Reading a Nanobody Interface, One Replacement at a Time

A lysine on a helix is the most distinctive residue of this site: its positive charge gives a binder something to pair with. The target is a DinB-like domain-containing protein, and the sequence shown may be only one of its domains. The binder is a nanobody, which grips mainly through three loops, CDR1, CDR2 and CDR3. Every structure and every binding outcome here is a computer prediction; none was measured in a laboratory.

Target sequence: MTDTAPRTPADAVTAMVDHVLTLAATWPNWDGKLAHVDDRVYTPHKAIRRVADHLIDHLAELEARLAGEEPRPDHWHASTVTTEADLAPFTPQDFDEARSRLTRLARIWANRLDALSDDQLDDSPGEGWSFRELAHHLEGSTYYADAVGDLS

Starting binder sequence: QVQLVESGGGVVQPGRSLRLSCAASGSTSGLIDMGWYRQAPGKQRELVASIIVSLGTTNYADSVKGRFTISRDNSKNTMYLQMNSLKPEDTAVYYCYAFAVDTDPSGRPREGNYWGQGTQVTVSS

Here is the predicted structure of the unmutated complex.
């Protein structure tokens, strides 16, 4: 094993969630100022919701494909916009709930990805991502947490 | 879509006051926040003040704290910037902005920024 071996797909998802939760631990300090990034607005609650939505909706895609079913289209458009609930203060209790949910989702993802062979991970569905590409897509969810940033 | 129209700019002497107004029309039920940016010649556009529409929470640049006050009249969808104790450094074009959720042509929700055309404020003797 080399010092520069790429992360496995499971490690990529786990590392993404660890990064998100490291930042989110500081978000009880949030003073309500909206983060304006790339013509979007982010808040602690929105960042958590966007990360969780990616994990949940793509898990549904993965499970349908492994069952031999056509994944149903998702409706990401509703997830992408800021809601009134996203504007609420982020409490230590909110962090505890986010940590529990994202940690459990990350474990599910890691277990499923680690159970797949390289052939299964790289199987192309035509118009969509292979599971390896999907894990890389999920790794990019750090973007939502980075938009809010470290508030220590 | 949201349309924004600024008014209230002008030329004033140092130490005087101006009140900027920004009237919002169109799809205003989805407004998230509104505010003012300014751009002086040769400088980058900078945030001056903002207000979260549903909460009334305000934010100010350090350079204007204590001198400028942002407020909003919900009944008229109009935002104001009261600018007191004006200094030559406040000379700039002031732009109203809003961030809002609306719908695209297919009926799906979207969010984005909207900008007014700007109003000139000049502070000089």
């Amino acid at each position: 094993m080399t010092d520069t071996a790429p992360r496995t797909p499971a490690d990529a998802v786990t590392a993404m969630v660890d990064h998100v939760l490291t930042l989110a631990a500081t978000w009880p300090n949030w003073d309500g100022k909206l983060a304006h990034v790339d013509d979007r607005v982010y808040t602690p609650h929105k960042a958590i919701r966007r990360v969780a939505d990616h994990l949940i909706d793509h898990l549904a895609e993965l499970e349908a494909r492994l069952a031999g079913e056509e994944p149903r289209p998702d409706h990401w458009h509703a997830s992408t916009v800021t809601t009134e609930a996203d504007l609420a203060p982020f409490t230590p209790q909110d962090f505890d709930e986010a940590r529990s949910r994202l940690t459990r989702l990350a474990r599910i993802w890691a277990n499923r990805l680690d159970a797949l062979s390289d052939d299964q991970l790289d199987d192309s569905p035509g118009e969509g991502w292979s599971f390896r590409e999907l894990a890389h897509h999920l790794e990019g969810s750090t973007y939502y947490a980075d938009a809010v940033g470290d508030l220590s | 879509q949201v349309q924004l129209v600024e008014s209230g700019g002008g030329v004033v002497q140092p130490g005087r006051s101006l009140r900027l107004s920004c009237a919002a029309s169109g799809s205003t039920s989805g407004l998230i926040d509104m505010g003012w940016y300014r751009q002086a010649p040769g400088k980058q556009r900078e945030l001056v003040a903002s207000i979260i529409v549903s909460l009334g929470t305000t934010n100010y640049a350090d350079s204007v704290k204590g001198r400028f006050t942002i407020s909003r009249d919900n009944s008229k969808n109009t935002m104001y910037l009261q600018m007191n104790s004006l200094k030559p450094e406040d000379t700039a074009v002031y732009y109203c902005y809003a961030f809002a959720v609306d719908t695209d042509p297919s009926g799906r929700p979207r969010e984005g920024n909207y900008w007014g055309q700007g109003t000139q404020v000049t502070v000089s003797s």

Both chains are numbered straight through from their first residue, not by an antibody scheme. The lysine is target Lys46, and in the starting model the binder's Glu111, in CDR3, forms a salt bridge with it and hydrogen bonds with target Thr82. Nearby, CDR3 also reaches target His36, Arg40, Val41, His77 and Val81. CDR1 and CDR2 cover target Leu34 and Leu87, among others. Each step below tries one or more replacements on the running best, which at first is the starting binder. Try answering each question before reading on.

Step 1. Q: We are deciding which designs to keep, so may I ask whether the R108Q variant, changed in CDR3, should bind the target worse than the running best?
A: Yes, far worse, by prediction, so the running best stays. Arg108 hydrogen-bonds to target His77 and lies against it. For Gln108 the model gives no placement reliable enough to read. A likely reason is that glutamine is shorter and lacks arginine's positive charge.

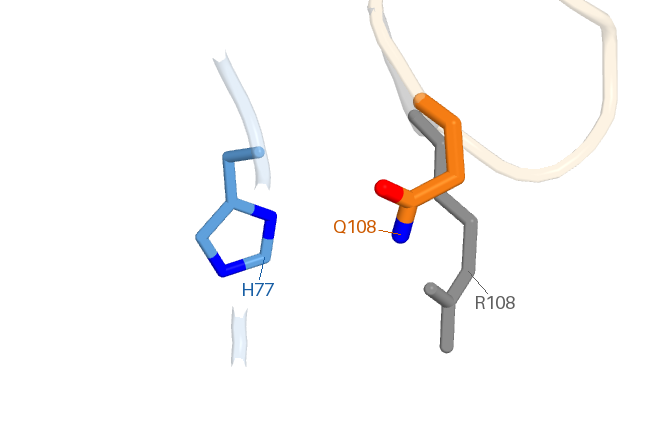
Close-up of R108Q, with the old side chain in gray, the new one in orange and the target's His77 in blue. In every panel, a dashed line is a polar contact in that particular model; the text counts only contacts that most of the models share.

Step 2. Q: Could I32L/D33L/S106G, two replacements in CDR1 and one in CDR3, boost the binder's predicted hold on the target?
A: Yes, it is predicted to boost binding, and the variant becomes the running best. Leu32 keeps Ile32's contact with target Leu87. Asp33 gives up a hydrogen bond to His36 and a contact with Leu34, while Leu33 now meets Leu87. Residue 106 has no steady target contact before or after. The whole pose shifts: Ile52 trades Leu34 for Glu84 and Leu87, Leu55 reaches Glu84, and contacts from Asn59 to Lys33 and from Phe99 to His36 are lost. More greasy surface near Leu87 may help, but the three replacements came together, so none can be credited alone.

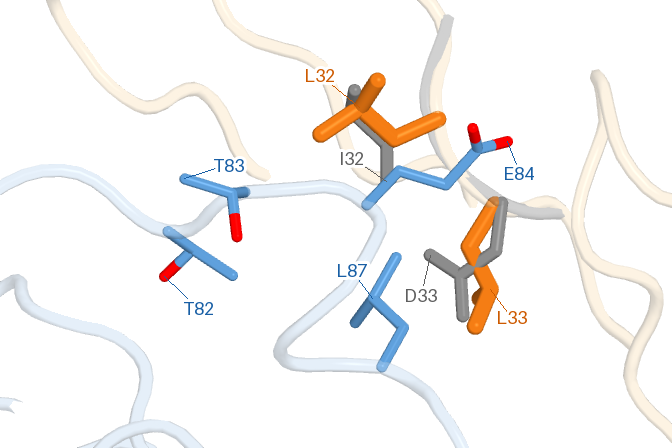
Close-up of I32L and D33L, the old binder laid onto the new pose, with target Thr82, Thr83, Glu84 and Leu87.

Step 3. Q: Is I52W, in CDR2, a neutral change as far as predicted binding goes?
A: No, it is predicted to be strongly detrimental, and the running best is kept. Ile52 rests against target Glu84 and Leu87. Trp52 has no trustworthy modelled position, so its contacts cannot be compared. The likely problem is size, since tryptophan is much bulkier than isoleucine.

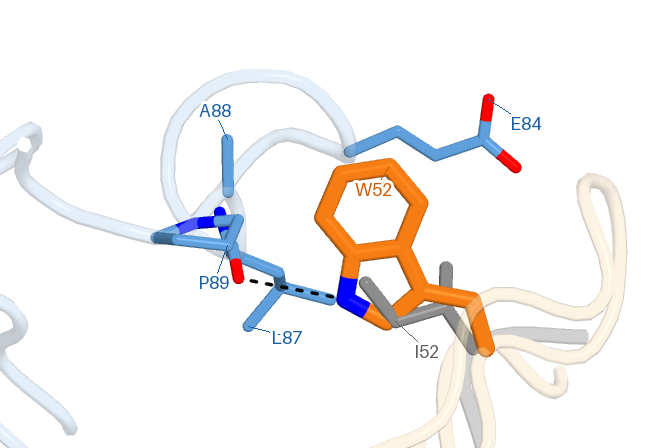
Close-up of I52W, with target Glu84, Leu87, Ala88 and Pro89.

Step 4. Q: Would one anticipate the Y97Q/V101M/N113D variant, with three replacements in CDR3, to be predicted a poorer binder than the running best?
A: Yes, much weaker binding is predicted, and the running best does not change. Tyr97 lies against target Leu34, a contact Gln97 only grazes. Met101 keeps Val101's contact with Val81. Asp113 actually gains a hydrogen bond to His36, where Asn113 had little more than a passing touch. The loss of tyrosine's aromatic ring may outweigh that gain, though the joint test cannot prove it.

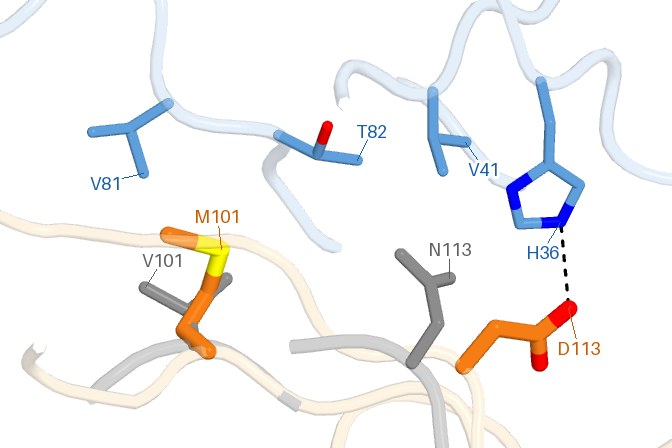
Close-up of N113D and V101M, with target His36, Val41, Val81 and Thr82.

Step 5. Q: Compare the L32Q variant, changed in CDR1, with the running best: which is predicted to bind the target more tightly?
A: The running best is, by a wide predicted margin, so it stays. Leu32 sits against target Leu87, whereas Gln32 leaves that residue and lies against Glu84 instead. Putting a polar side chain where a greasy one met a greasy partner probably accounts for the predicted loss.

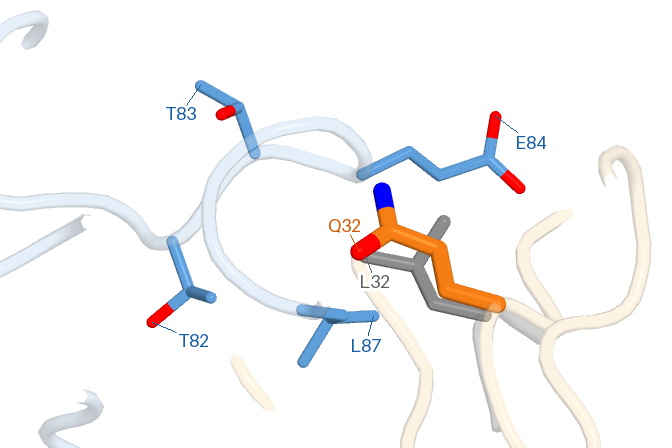
Close-up of L32Q, with target Thr82, Thr83, Glu84 and Leu87.

Step 6. Q: In choosing what to keep, should we expect the L32I/F99W/E111Q variant, one replacement in CDR1 and two in CDR3, to bind worse than the running best?
A: Yes, far worse, according to the model, and the variant is not carried forward. In the running best, Leu32 meets target Leu87, Phe99 covers Leu34, Val41 and Thr82, and Glu111 pairs with Lys46 while hydrogen-bonding to Thr82 and the backbone of Val41. No dependable pose emerges for the variant. Glutamine has no negative charge to offer Lys46, which may contribute, but the three effects cannot be separated.

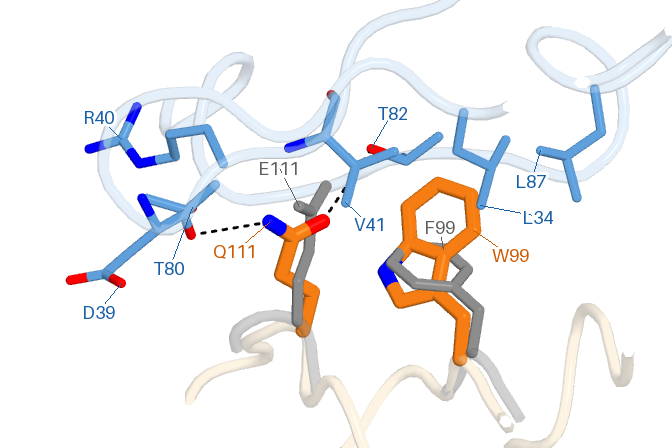
Close-up of E111Q and F99W, with target Leu34, Asp39, Arg40, Val41, Thr80, Thr82 and Leu87.

Step 7. Q: Could S54Y, in CDR2, boost the binder's predicted affinity for the target?
A: No, predicted binding stays about level, and the running best is retained. The backbone of residue 54 hydrogen-bonds to target Glu84 with either side chain. Tyr54 adds packing against Glu84, yet the extra contact brings no predicted gain. The contacts do not say why.

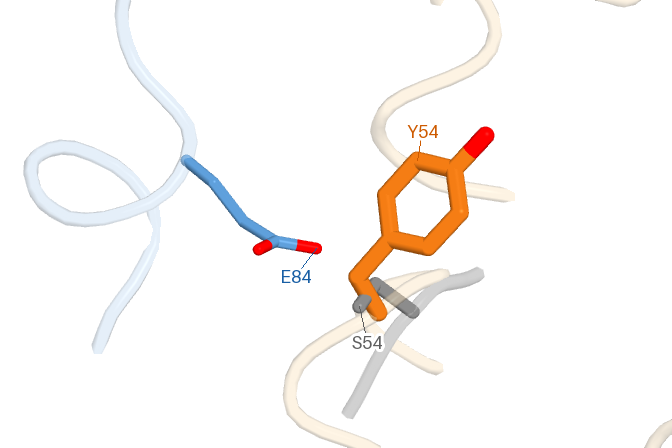
Close-up of S54Y, with target Glu84.

Step 8. Q: Is Y97L, in CDR3, a neutral change for predicted binding?
A: No, it is expected to be severely detrimental, so the running best holds. Tyr97 rests on target Leu34, while Leu97 has no steady contact with the target. Leucine is greasy but has neither the aromatic ring nor the hydroxyl of tyrosine, so greasiness alone seems not to be enough here.

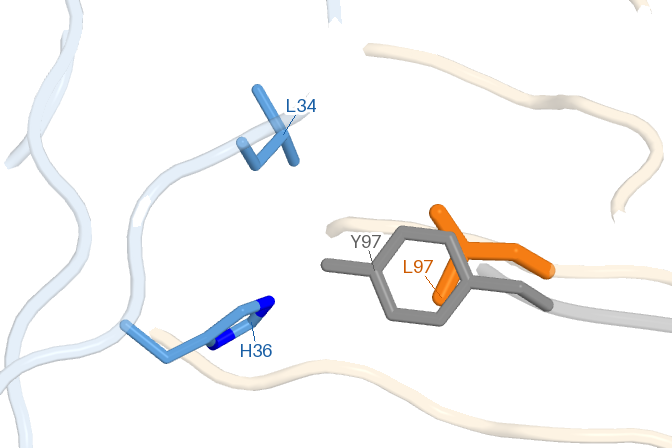
Close-up of Y97L, with target Leu34 and His36.

Step 9. Q: Would one anticipate the L32I/L33D/N113S variant, with two replacements in CDR1 and one in CDR3, to be predicted a poorer binder than the running best?
A: Yes, weaker binding is predicted, and the running best remains. The first two replacements restore the starting residues, and the pose shifts again. Ile32 still touches target Leu87, Asp33 regains Leu34 and a hydrogen bond to His36, and Ser113 hydrogen-bonds to Asp39. Against that, Ile52 loses Glu84 and Leu87, and Leu55 loses Glu84. Less greasy contact around Leu87 may explain the drop, but blame cannot be divided among the three.

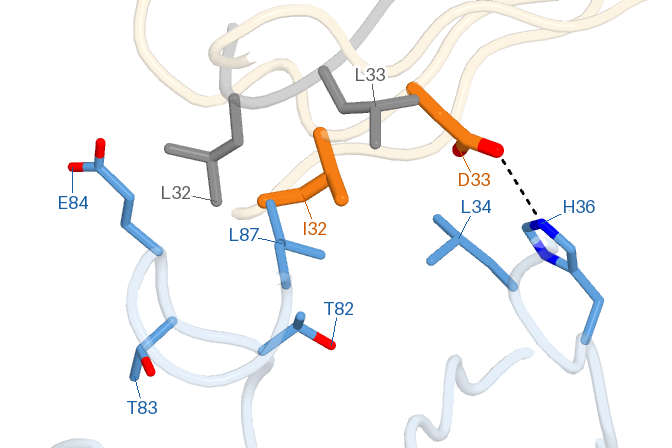
Close-up of L32I and L33D, with target Leu34, His36, Thr82, Thr83, Glu84 and Leu87.

Step 10. Q: Compare the N113Q variant, changed in CDR3, with the running best: which is predicted to hold the target more tightly?
A: The N113Q variant, by prediction, and it becomes the running best. Asn113 makes only fleeting contact with target His36 and Val41. Gln113 hydrogen-bonds to His36 and lies against it, and Leu32 also picks up a contact with Glu84. Glutamine carries the same amide group on a longer side chain, and the added reach probably helps.

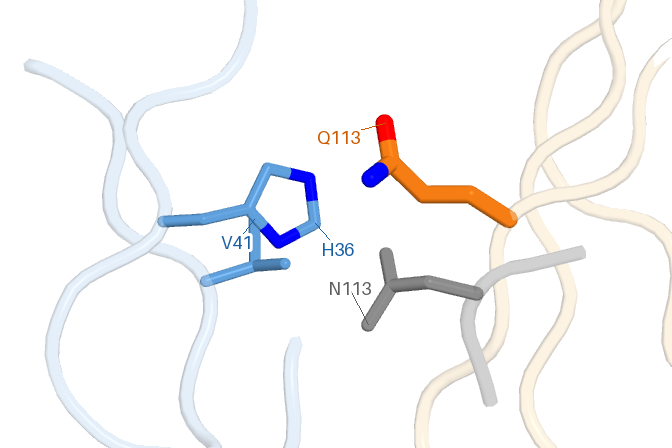
Close-up of N113Q, with target His36 and Val41.

Step 11. Q: We can keep only some designs, so should the E111P variant, changed in CDR3, be expected to bind the target worse than the running best?
A: Yes, far worse, the model suggests, and the running best stands. Glu111 makes the salt bridge with target Lys46 and hydrogen bonds to Thr82 and the backbone of Val41. Pro111 has no modelled pose firm enough to interpret. Proline's side chain is uncharged and cannot form that salt bridge, which likely matters.

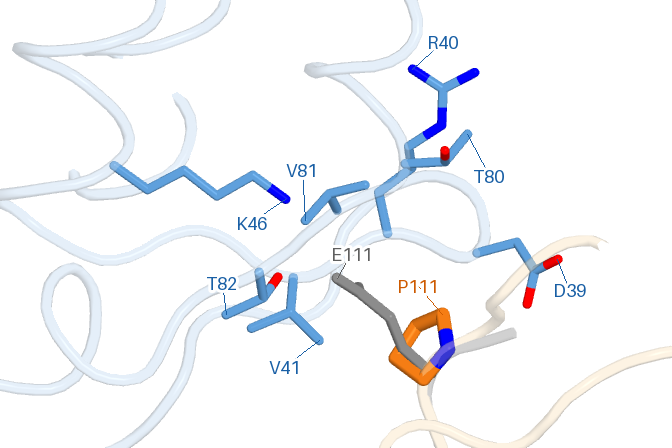
Close-up of E111P, with target Asp39, Arg40, Val41, Lys46, Thr80, Val81 and Thr82.

Step 12. Q: Could F99P, in CDR3, strengthen predicted binding to the target?
A: No, the prediction is a large loss of binding, and the running best is unchanged. Phe99 covers target Leu34, Val41 and Thr82. Pro99 yields no pose worth reading in detail. Proline is smaller and more rigid than phenylalanine, so it may be a poor substitute here.

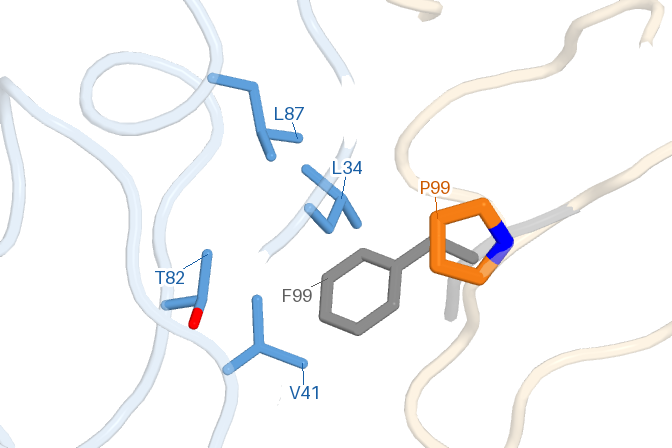
Close-up of F99P, the variant laid onto the earlier design's pose, with target Leu34, Val41, Thr82 and Leu87.

Step 13. Q: Is S54A, in CDR2, neutral as far as predicted binding goes?
A: No, it is predicted to be detrimental, and the running best is kept. The backbone hydrogen bond from residue 54 to target Glu84 survives, so the listed contacts do not account for the drop. One possibility is the loss of serine's hydroxyl, a polar group that alanine lacks.

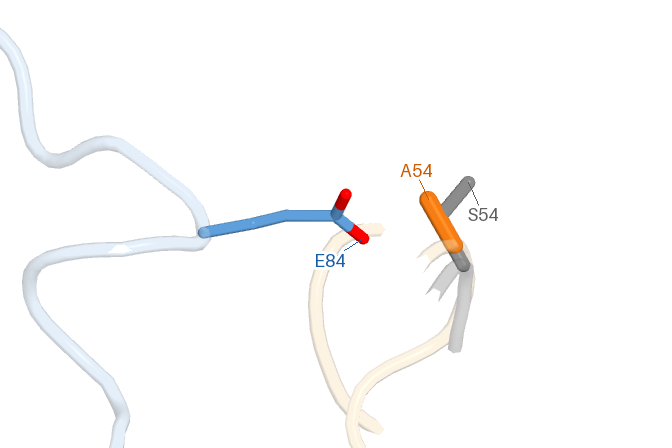
Close-up of S54A, with target Glu84.

Step 14. Q: Would one anticipate the F99L variant, changed in CDR3, to be predicted a poorer binder than the running best?
A: No; better binding is predicted, and F99L joins the running best. Leu99 keeps Phe99's contacts with target Val41 and Thr82 but gives up Leu34, which Leu33 now covers. Tyr37, in the framework, gains a hydrogen bond to His36. Leu32 moves onto Thr82, leaving Thr83, Glu84 and Leu87. A smaller side chain that is still greasy may let the neighbors settle better.

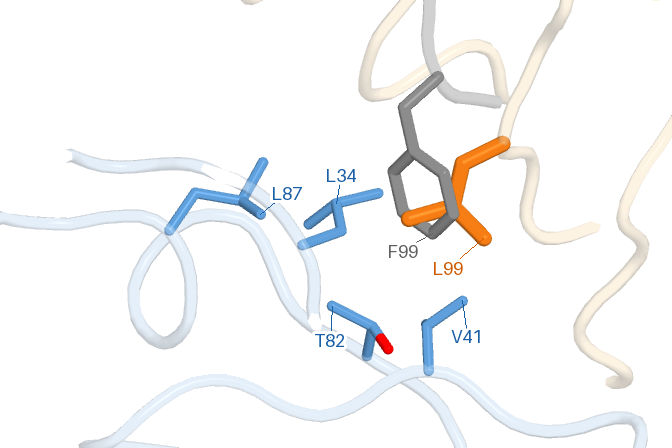
Close-up of F99L, with target Leu34, Val41, Thr82 and Leu87.

Step 15. Q: Compare the Y97N variant, changed in CDR3, with the running best: which is predicted to bind more tightly?
A: The running best is, by a large predicted margin, and it stays. Tyr97 now lies against both target Leu34 and His36, and Asn97 holds neither steadily. Tyr37 also loses His36, and Gln113 loses its hydrogen bond to the backbone of Asp39. New contacts from Leu33, Leu47 and Leu99 do not make up for this. Asparagine is small and has no aromatic ring, a likely handicap here.

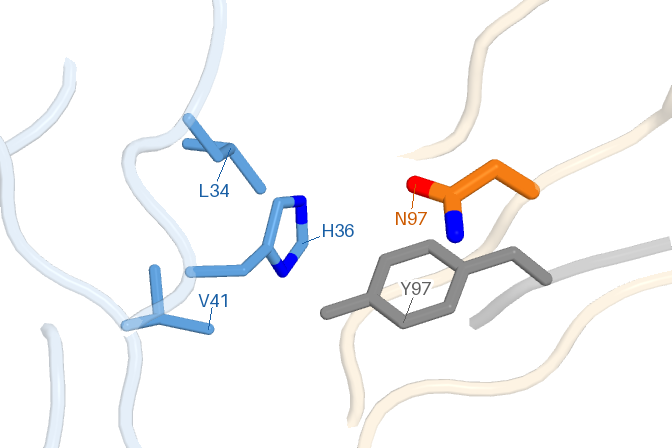
Close-up of Y97N, with target Leu34, His36 and Val41.

Step 16. Q: Before deciding what to keep, may I ask whether the I52W/L99A/E111V variant, one replacement in CDR2 and two in CDR3, should be expected to bind worse than the running best?
A: Yes, far worse, by prediction, and the running best is untouched. Ile52 meets target Leu87, Leu99 covers Val41 and Thr82, and Glu111 pairs with Lys46 and hydrogen-bonds to Thr82. The variant's pose is too uncertain to compare. Valine cannot replace glutamate's charge, a probable factor, but the combined test assigns no separate blame.

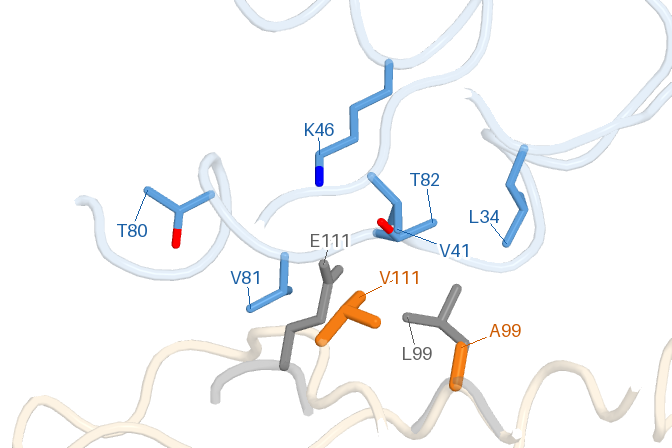
Close-up of E111V and L99A, the variant laid onto the earlier design's pose, with target Leu34, Val41, Lys46, Thr80, Val81 and Thr82.

Step 17. Q: Could Y97L, tried in CDR3 once more but now on the newer running best, boost predicted binding?
A: No, a sharp loss of binding is predicted, and the running best stays. Leu97 keeps target His36 but loses Leu34. Leu33 leaves Leu34 for Leu87, and Tyr37 gives up packing on His36 for Lys33. As before, a greasy side chain without tyrosine's ring and hydroxyl seems a poor stand-in.

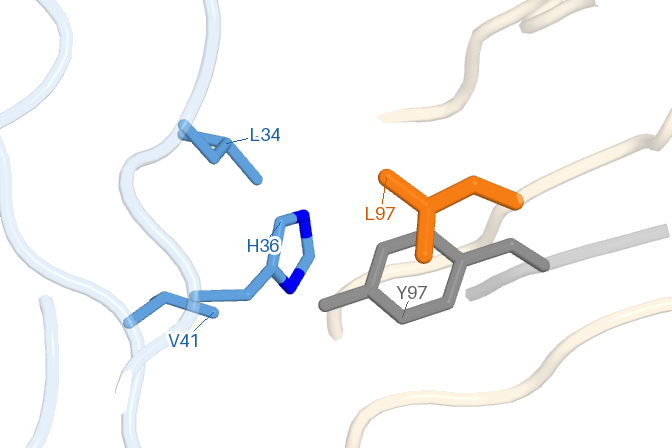
Close-up of Y97L, with target Leu34, His36 and Val41.

The overall best is therefore the design from step 14, which carries I32L, D33L, F99L, S106G and N113Q and is predicted to bind far better than the starting binder.

Final binder sequence: QVQLVESGGGVVQPGRSLRLSCAASGSTSGLLLMGWYRQAPGKQRELVASIIVSLGTTNYADSVKGRFTISRDNSKNTMYLQMNSLKPEDTAVYYCYALAVDTDPGGRPREGQYWGQGTQVTVSS

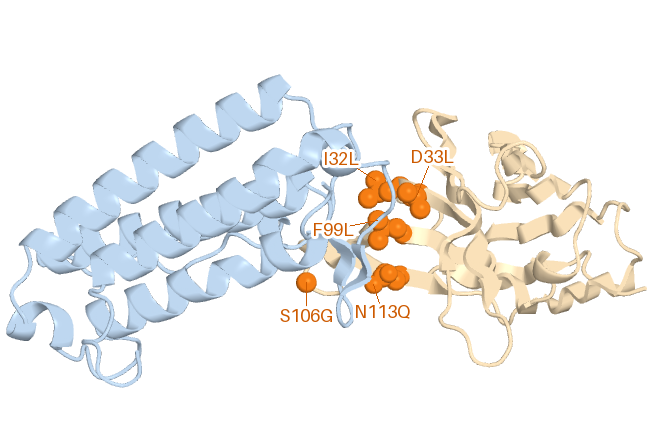
The whole final complex, with the target in pale blue, the binder in pale orange and the side chains that differ from the start as orange spheres.

What does this target want from a binder? The predictions favor an acid at position 111, where glutamate pairs with target Lys46 and hydrogen-bonds to Thr82. Proline there is predicted to fare far worse by itself; glutamine and valine also appear in poor variants, but only alongside other replacements. The predictions favor tyrosine at 97, against Leu34 and His36: asparagine and leucine each do badly alone, and glutamine does badly in company. Arginine suits 108, beside His77, where glutamine is predicted to do far worse.

Position 99 calls for a greasy side chain of moderate size facing Val41 and Thr82. Leucine is predicted to beat phenylalanine, and proline is best avoided; tryptophan and alanine were never tested alone. At 113, glutamine's longer amide is predicted to do better than asparagine's, while aspartate and serine remain unresolved.

Near Leu87, the predictions favor isoleucine over tryptophan at 52 and a greasy residue over glutamine at 32. Whether leucine beats isoleucine at 32, or aspartate at 33, stays open, because those replacements always came with others. S106G and V101M are equally unresolved. At 54, beside Glu84, serine and tyrosine look equivalent in the predictions, and alanine looks worse. Above all, the predictions favor keeping the charge at 111 and the aromatic ring at 97, and they warn against counting a new contact as a gain in itself.